The starting design is a 118-residue nanobody set against a putative UPF0189 family protein from Octadecabacter arcticus. The structures here, and every change in binding, come from prediction rather than experiment.

Target sequence: MITAKLGDITKIPAQAIVNSANPSLLAGGGVCGAIHRAAGPQLELSCRAIDCIKPGKAVMTNAFELPAEYVIHAVGPRYMDGNRGEADVLAQTYRSICQLVEEHRITSISIPSIETGIYRFPLDLAAEIAIVTLRKFVPESLNATFICFDDATLAAYAERLK

Starting nanobody: QVQLVETGGGLVQAGGSLRLSCATSGFTLSENSSGWYRQAPGKERELVASIRRSGSPVYADSVKGRFTISRDNAKNTISLEMNSLKPDDTAVYYCNIFDHDTGAYLNWGQGTQVTVSS

Predicted structure:
Amino acid sequence: MITAKLGDITKIPAQAIVNSANPSLLAGGGVCGAIHRAAGPQLELSCRAIDCIKPGKAVMTNAFELPAEYVIHAVGPRYMDGNRGEADVLAQTYRSICQLVEEHRITSISIPSIETGIYRFPLDLAAEIAIVTLRKFVPESLNATFICFDDATLAAYAERLK
Amino acid sequence: QVQLVETGGGLVQAGGSLRLSCATSGFTLSENSSGWYRQAPGKERELVASIRRSGSPVYADSVKGRFTISRDNAKNTISLEMNSLKPDDTAVYYCNIFDHDTGAYLNWGQGTQVTVSS
């Protein structure tokens, strides 16, 4: 079941919370910064111990003070002009999330709109890639919720959910 | 099959020292981050020390200056030298490797018990 709603991803309980992470996995701006602040300082220590990961990859940590068991740190592409494989890398990012969900038998996830804020990935294209990829690779039993910060983001995801 | 075997735990008095060893097989240490974790009764497992792929270490604040992590790629071992042990260091100690290809830690082993008496 894939759904979308308005909300604050740091306050909505789920088994895993997806973080729109940068390659260093350290605290940044936007939703990444909010997740690190809500989780407390142990999240960044765990991320430092892992080292950097490449765009298209995802890694899992404890969620610490967040209302979840895990954080899935997903590193999407920086959007440049759309001609450098950005769409393929974002699809691979979601596939990496799906792999972790399957391997760890995760039953509920909260997902932000990956890379559509500071990195300026076009919102409609990002939503399409996210939903198509999740529909292809996640089990029917997974409860996946896109937690949207504003009405424009919600509309983009809701339209593509049907 | 990848194997992680922790040894070197035991009972020691406060102020004492122990050296933990982790024998690894079936995995390349130099291409992945690896380290030591611990879990005390009723608490969650926490990072103690890690060596990143670059070779640089990361330590929890509670052990800085007292513990030293090292890696021997040729012998496939990860070691933790623990000095100035305190009763609060009492825990089961686990080693693990973070698999950068899968994005997750390997399966946790049995660990080795460290008990620090006052």

Numbering is sequential along each chain, with no antibody scheme. The nanobody sits on a target helix ending at Ile50 and the loop that follows. Its Ser33 (CDR1) and His100 (CDR3) hydrogen-bond to the backbone of Ile50, while Ser50 (CDR2) does the same at target Ala49. Nearby, binder Leu47 rests on Leu45 and Ala49, Val58 on Arg48, Arg52 on Asp51, and Phe98 on Ile50 and Val59. Further hydrogen bonds join binder Glu44 to target Asn62, and the backbones of binder Gly103 and target Met60.

## Lysine at 53

The nanobody's R53K substitution leaves predicted affinity about the same. Arg53, in CDR2, only grazes target Asp51 and Cys52, and lysine grazes Asp51 alone. Binder Arg52 and Ser54 pick up contacts, but to no net benefit, so the starting design stays.

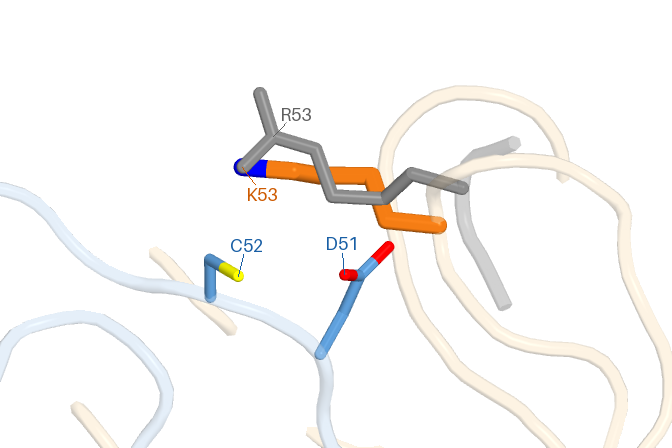
R53K near Asp51 and Cys52, with the old side chain gray, the new one orange and target residues blue. These views use one predicted model apiece and draw its polar contacts as dashes; some don't hold up in repeat predictions, and the text doesn't count them.

## Phenylalanine at 105

With Y105F in CDR3, predicted affinity falls. Removing the hydroxyl ends a faint contact with target Ile50, and binder Gly103 loses its backbone bond to Met60. A new salt bridge from binder Arg53 to Asp51 does not compensate, and tyrosine stays.

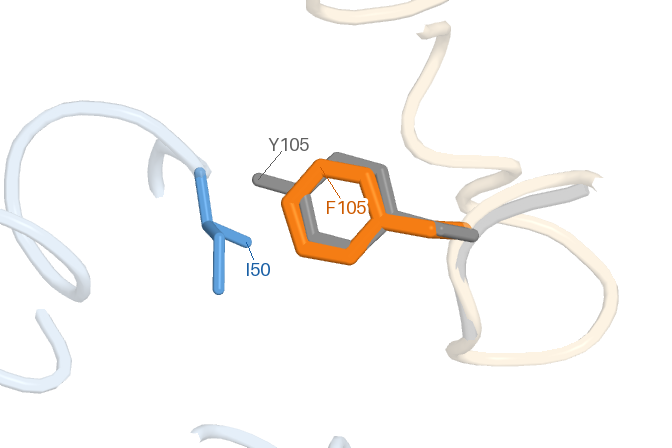
Y105F beside target Ile50.

## Proline at 52

R52P lowers predicted affinity. Arg52 lay against target Asp51, whereas the mutant cannot be placed reliably on the target. Proline removes a long, positive side chain and constrains the CDR2 backbone, and either could matter.

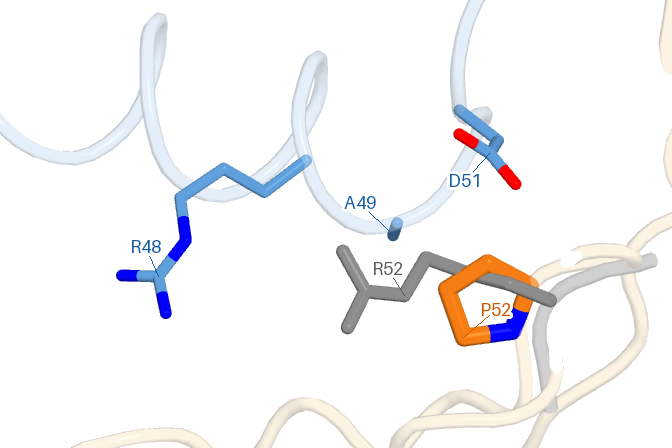
R52P with target Arg48, Ala49 and Asp51.

## Arginine at 104

Predicted affinity rises with A104R, making this mutant the best design so far. The CDR3 alanine only brushed target Leu100 and His104, but arginine is long enough to form a salt bridge with Glu103 on a second helix. Binder Arg53 also pairs with Asp51, and His100 settles against that same aspartate. Together these plausibly outweigh the loss of Gly103's bond to target Met60.

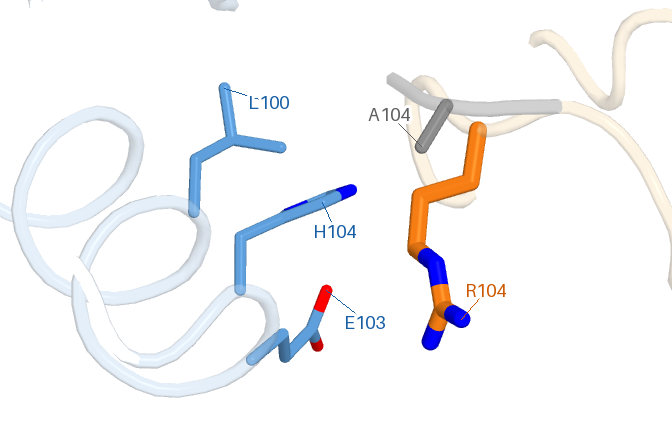
A104R with target Leu100, Glu103 and His104.

## Isoleucine at 58

Adding V58I to that design reduces predicted affinity. Valine in CDR2 lies against target Arg48 and Ala49, while the larger isoleucine keeps only Arg48. Binder Arg53 also stops packing against Asp51, suggesting a small disturbance of the fit. Valine is retained.

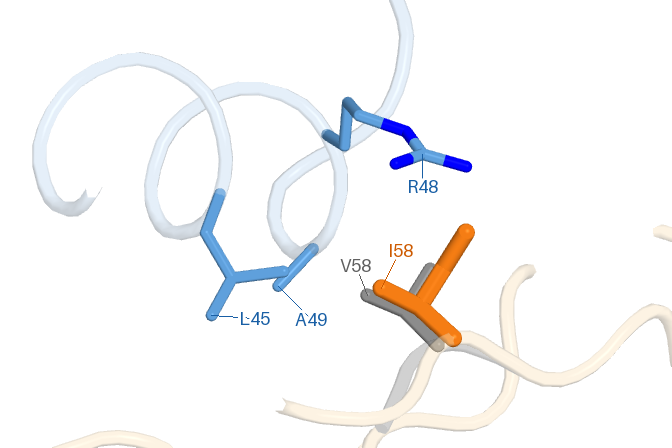
V58I with target Leu45, Arg48 and Ala49.

## Lysine at 53 in a new setting

R53K, now alongside Arg104, sends predicted affinity sharply down. In this design, Arg53 packs and forms a salt bridge with target Asp51, and hydrogen-bonds to the backbone of Cys52. Lysine preserves only the bond from its own backbone to Asp51. It has the same charge but lacks arginine's broad hydrogen-bonding tip, and there is more to lose here than in the starting design.

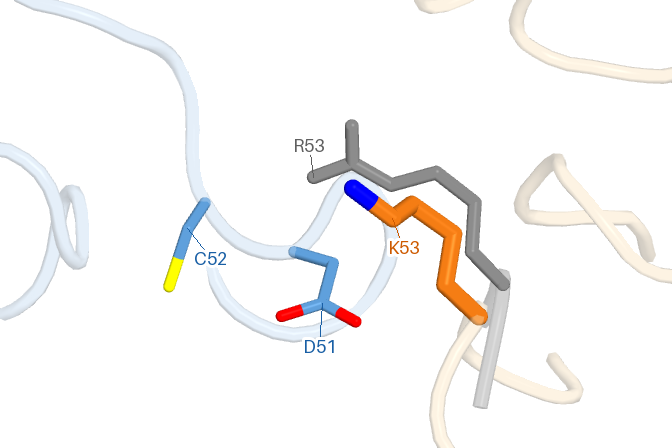
R53K with target Asp51 and Cys52.

## Positions 50, 58, 59 and 104

Combining S50N, V58A, Y59F and R104Y causes a large fall in predicted affinity. The original residues supplied a hydrogen bond to target Ala49, packing on Arg48 and Ala49, a light touch on Leu45 and the Glu103 salt bridge, respectively. The mutant has no dependable binding pose, and the blame cannot be assigned to one substitution.

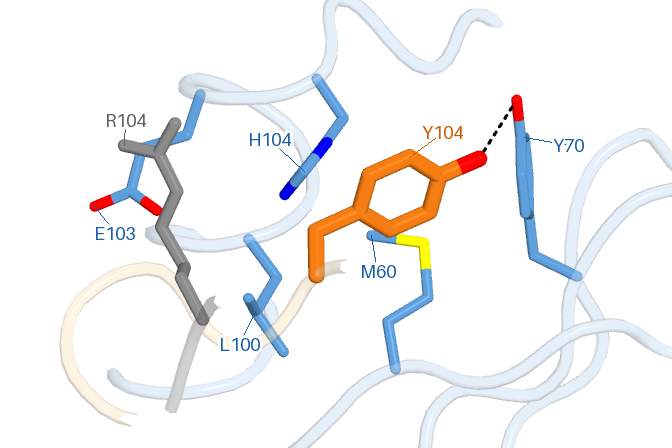
R104Y, one of the substitutions, with target Met60, Tyr70, Leu100, Glu103 and His104.

## Phenylalanine at 52

Predicted affinity drops steeply with R52F. Arg52 had been lying against target Arg48 and Asp51, and the mutant finds no convincing placement. As with proline, a nonpolar replacement fares poorly, suggesting that this charged patch suits a flexible, polar side chain.

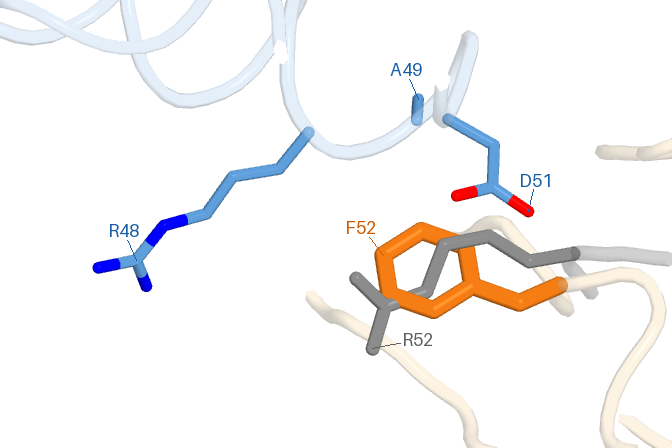
R52F with target Arg48, Ala49 and Asp51.

## Positions 50, 54, 100 and 105

S50M, S54T, H100Y and Y105N together lower predicted affinity. The new Tyr100 hydrogen-bonds to target Asp51 and reaches Ile53, but gives up histidine's bond to the Ile50 backbone. Met50 still touches target Ala49 without serine's hydrogen bond, Thr54 remains marginal, and Asn105 makes no lasting contact.

The binder's framework gains contacts with target Gln42, while its Ser33 and Glu44 lose their hydrogen bonds. Losing the bonds to the end of the helix may be the main cost, though no substitution is isolated. None is kept.

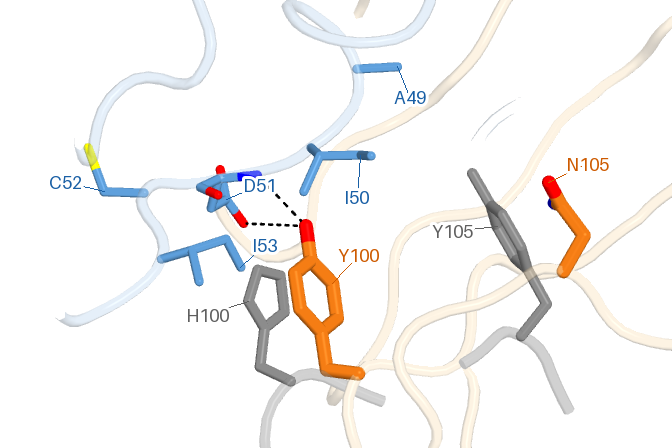
H100Y and Y105N with target Ala49, Ile50, Asp51, Cys52 and Ile53.

## Glycine at 58

V58G brings a large loss of predicted affinity. With no side chain to rest on target Arg48 and Ala49, the position merely skims Leu45 and Arg48. The nanobody shifts, and its Ser50 loses the bond to Ala49, although Arg52 gains a salt bridge to Asp51. Valine probably helps seat CDR2 on the helix.

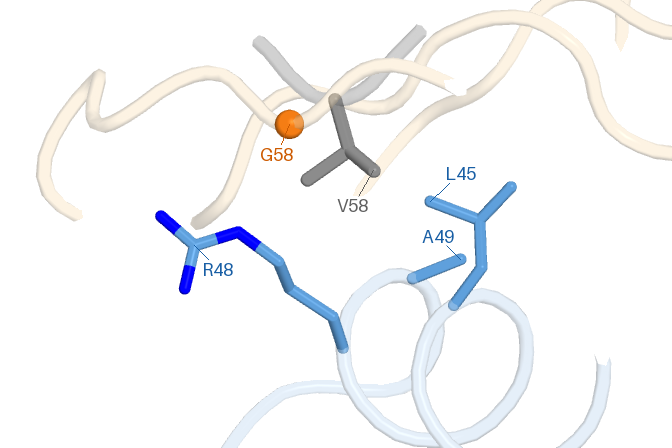
V58G with target Leu45, Arg48 and Ala49.

## Lysine at 33

Under S33K, predicted affinity falls a long way. Serine hydrogen-bonded to the backbone of target Ile50, and the mutant's position on the target becomes uncertain. Lysine is probably too long for such a close approach, so serine stays.

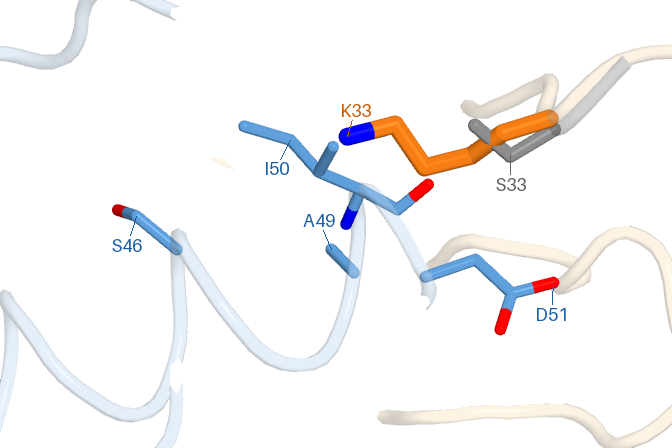
S33K laid onto the earlier design's pose, with target Ser46, Ala49, Ile50 and Asp51.

## Positions 28, 34, 58 and 103

T28I, S34N, V58I and G103L raise predicted affinity, and all four join Arg104 in the best design so far. Positions 28 and 34 in CDR1 make no stable target contact before or after, and Ile58 again keeps only target Arg48. Where Gly103 barely reached the target, leucine now packs against Lys57 and Val59 on a strand.

That hydrophobic contact is a plausible source of the gain, especially as V58I alone was unfavorable, but G103L is never tried separately. The gain comes despite binder Ser50 and Arg53 losing hydrogen bonds to Ala49 and Asp51, and His100 its packing on Ile50.

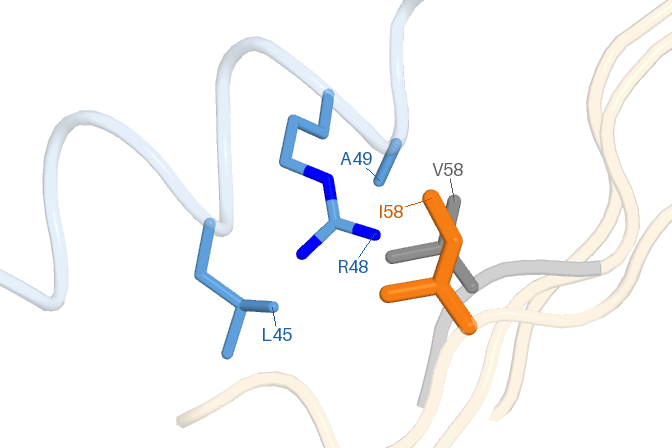
V58I, one of the substitutions, with target Leu45, Arg48 and Ala49.

## Glycine at 53

Predicted affinity holds roughly steady with R53G. Glycine gives up all of arginine's contacts with target Asp51 and Cys52, but binder Arg52 forms its own salt bridge with Asp51 and moves clear of the positive charge on target Arg48. The neighbor seems to cover the loss. With no gain, Arg53 remains.

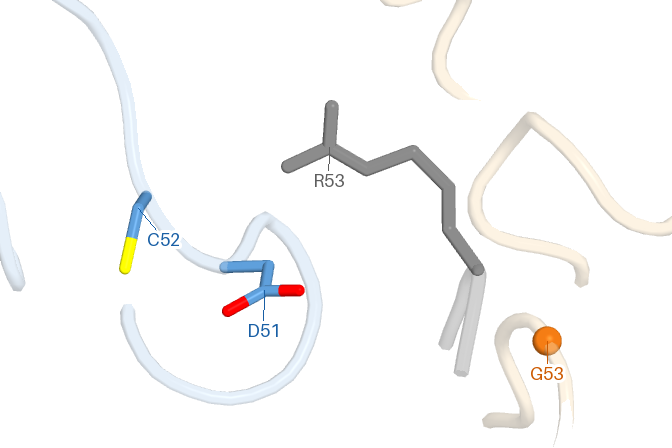
R53G with target Asp51 and Cys52.

## Tyrosine at 53

R53Y weakens predicted affinity. Tyrosine hardly touches target Asp51, losing both the salt bridge and the bond to Cys52. This time binder Arg52 gains no replacement bridge, just as it gained none with lysine, which may explain the contrast with glycine.

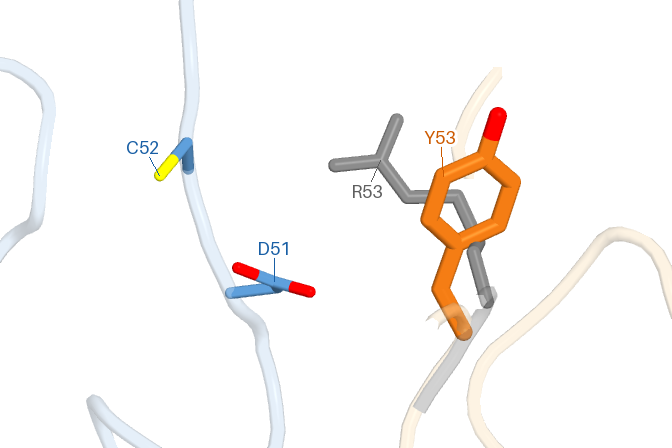
R53Y with target Asp51 and Cys52.

## Threonine at 57

With P57T, predicted affinity rises and the substitution is kept. Neither residue contacts the target consistently, yet binder Ser50 regains its bond to the Ala49 backbone, and the backbone of Arg53 bonds to Asp51 again. The effect appears indirect, perhaps because removing proline lets CDR2 relax.

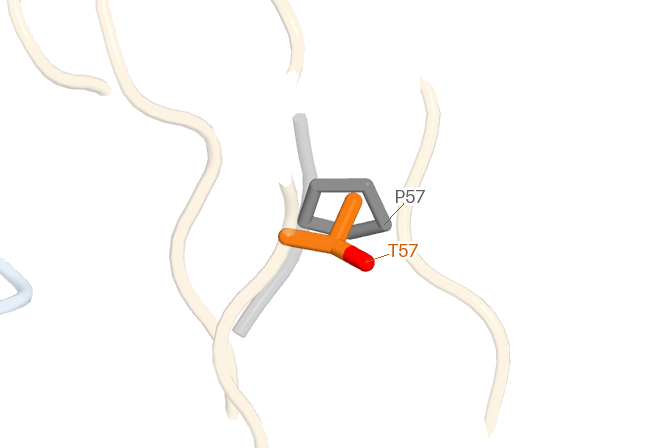
P57T, with no target residue close enough to be drawn.

## What this target wants

The best design overall carries T28I, S34N, P57T, V58I, G103L and A104R. Its predicted affinity is far above the start, and its interface is modelled with confidence.

Final nanobody: QVQLVETGGGLVQAGGSLRLSCATSGFILSENSNGWYRQAPGKERELVASIRRSGSTIYADSVKGRFTISRDNAKNTISLEMNSLKPDDTAVYYCNIFDHDTLRYLNWGQGTQVTVSS

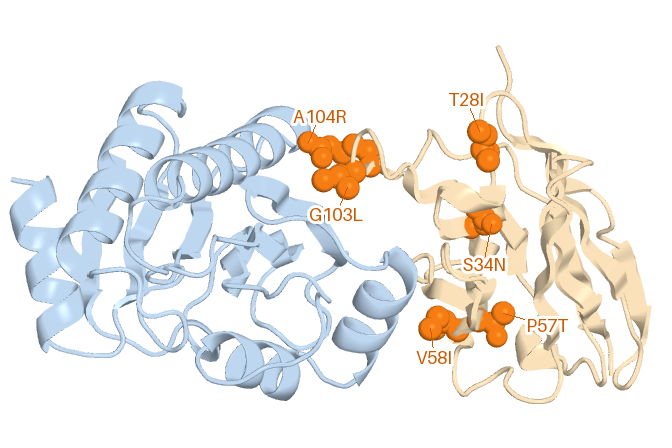
The final complex, with the target pale blue, the binder pale orange and side chains that differ from the start as orange spheres.

The predictions favor compact hydrogen-bonding residues facing the backbone of target Ala49 and Ile50, here the binder's Ser33, Ser50 and His100. Around them, they favor hydrophobic side chains: Leu47 and valine or isoleucine at 58 against the helix, with Phe98 and Leu103 against target Val59.

They also favor arginine facing the target's acidic residues, at binder 104 for Glu103 and at 52 and 53 for Asp51. Position 53 can shrink to glycine when Arg52 takes over the salt bridge. Away from the contact surface, threonine is preferred to proline at 57.

The substitutions they disfavor are lysine at 33, proline or phenylalanine at 52, glycine at 58, phenylalanine at 105, and lysine or tyrosine at 53 once Arg53 is paired with Asp51.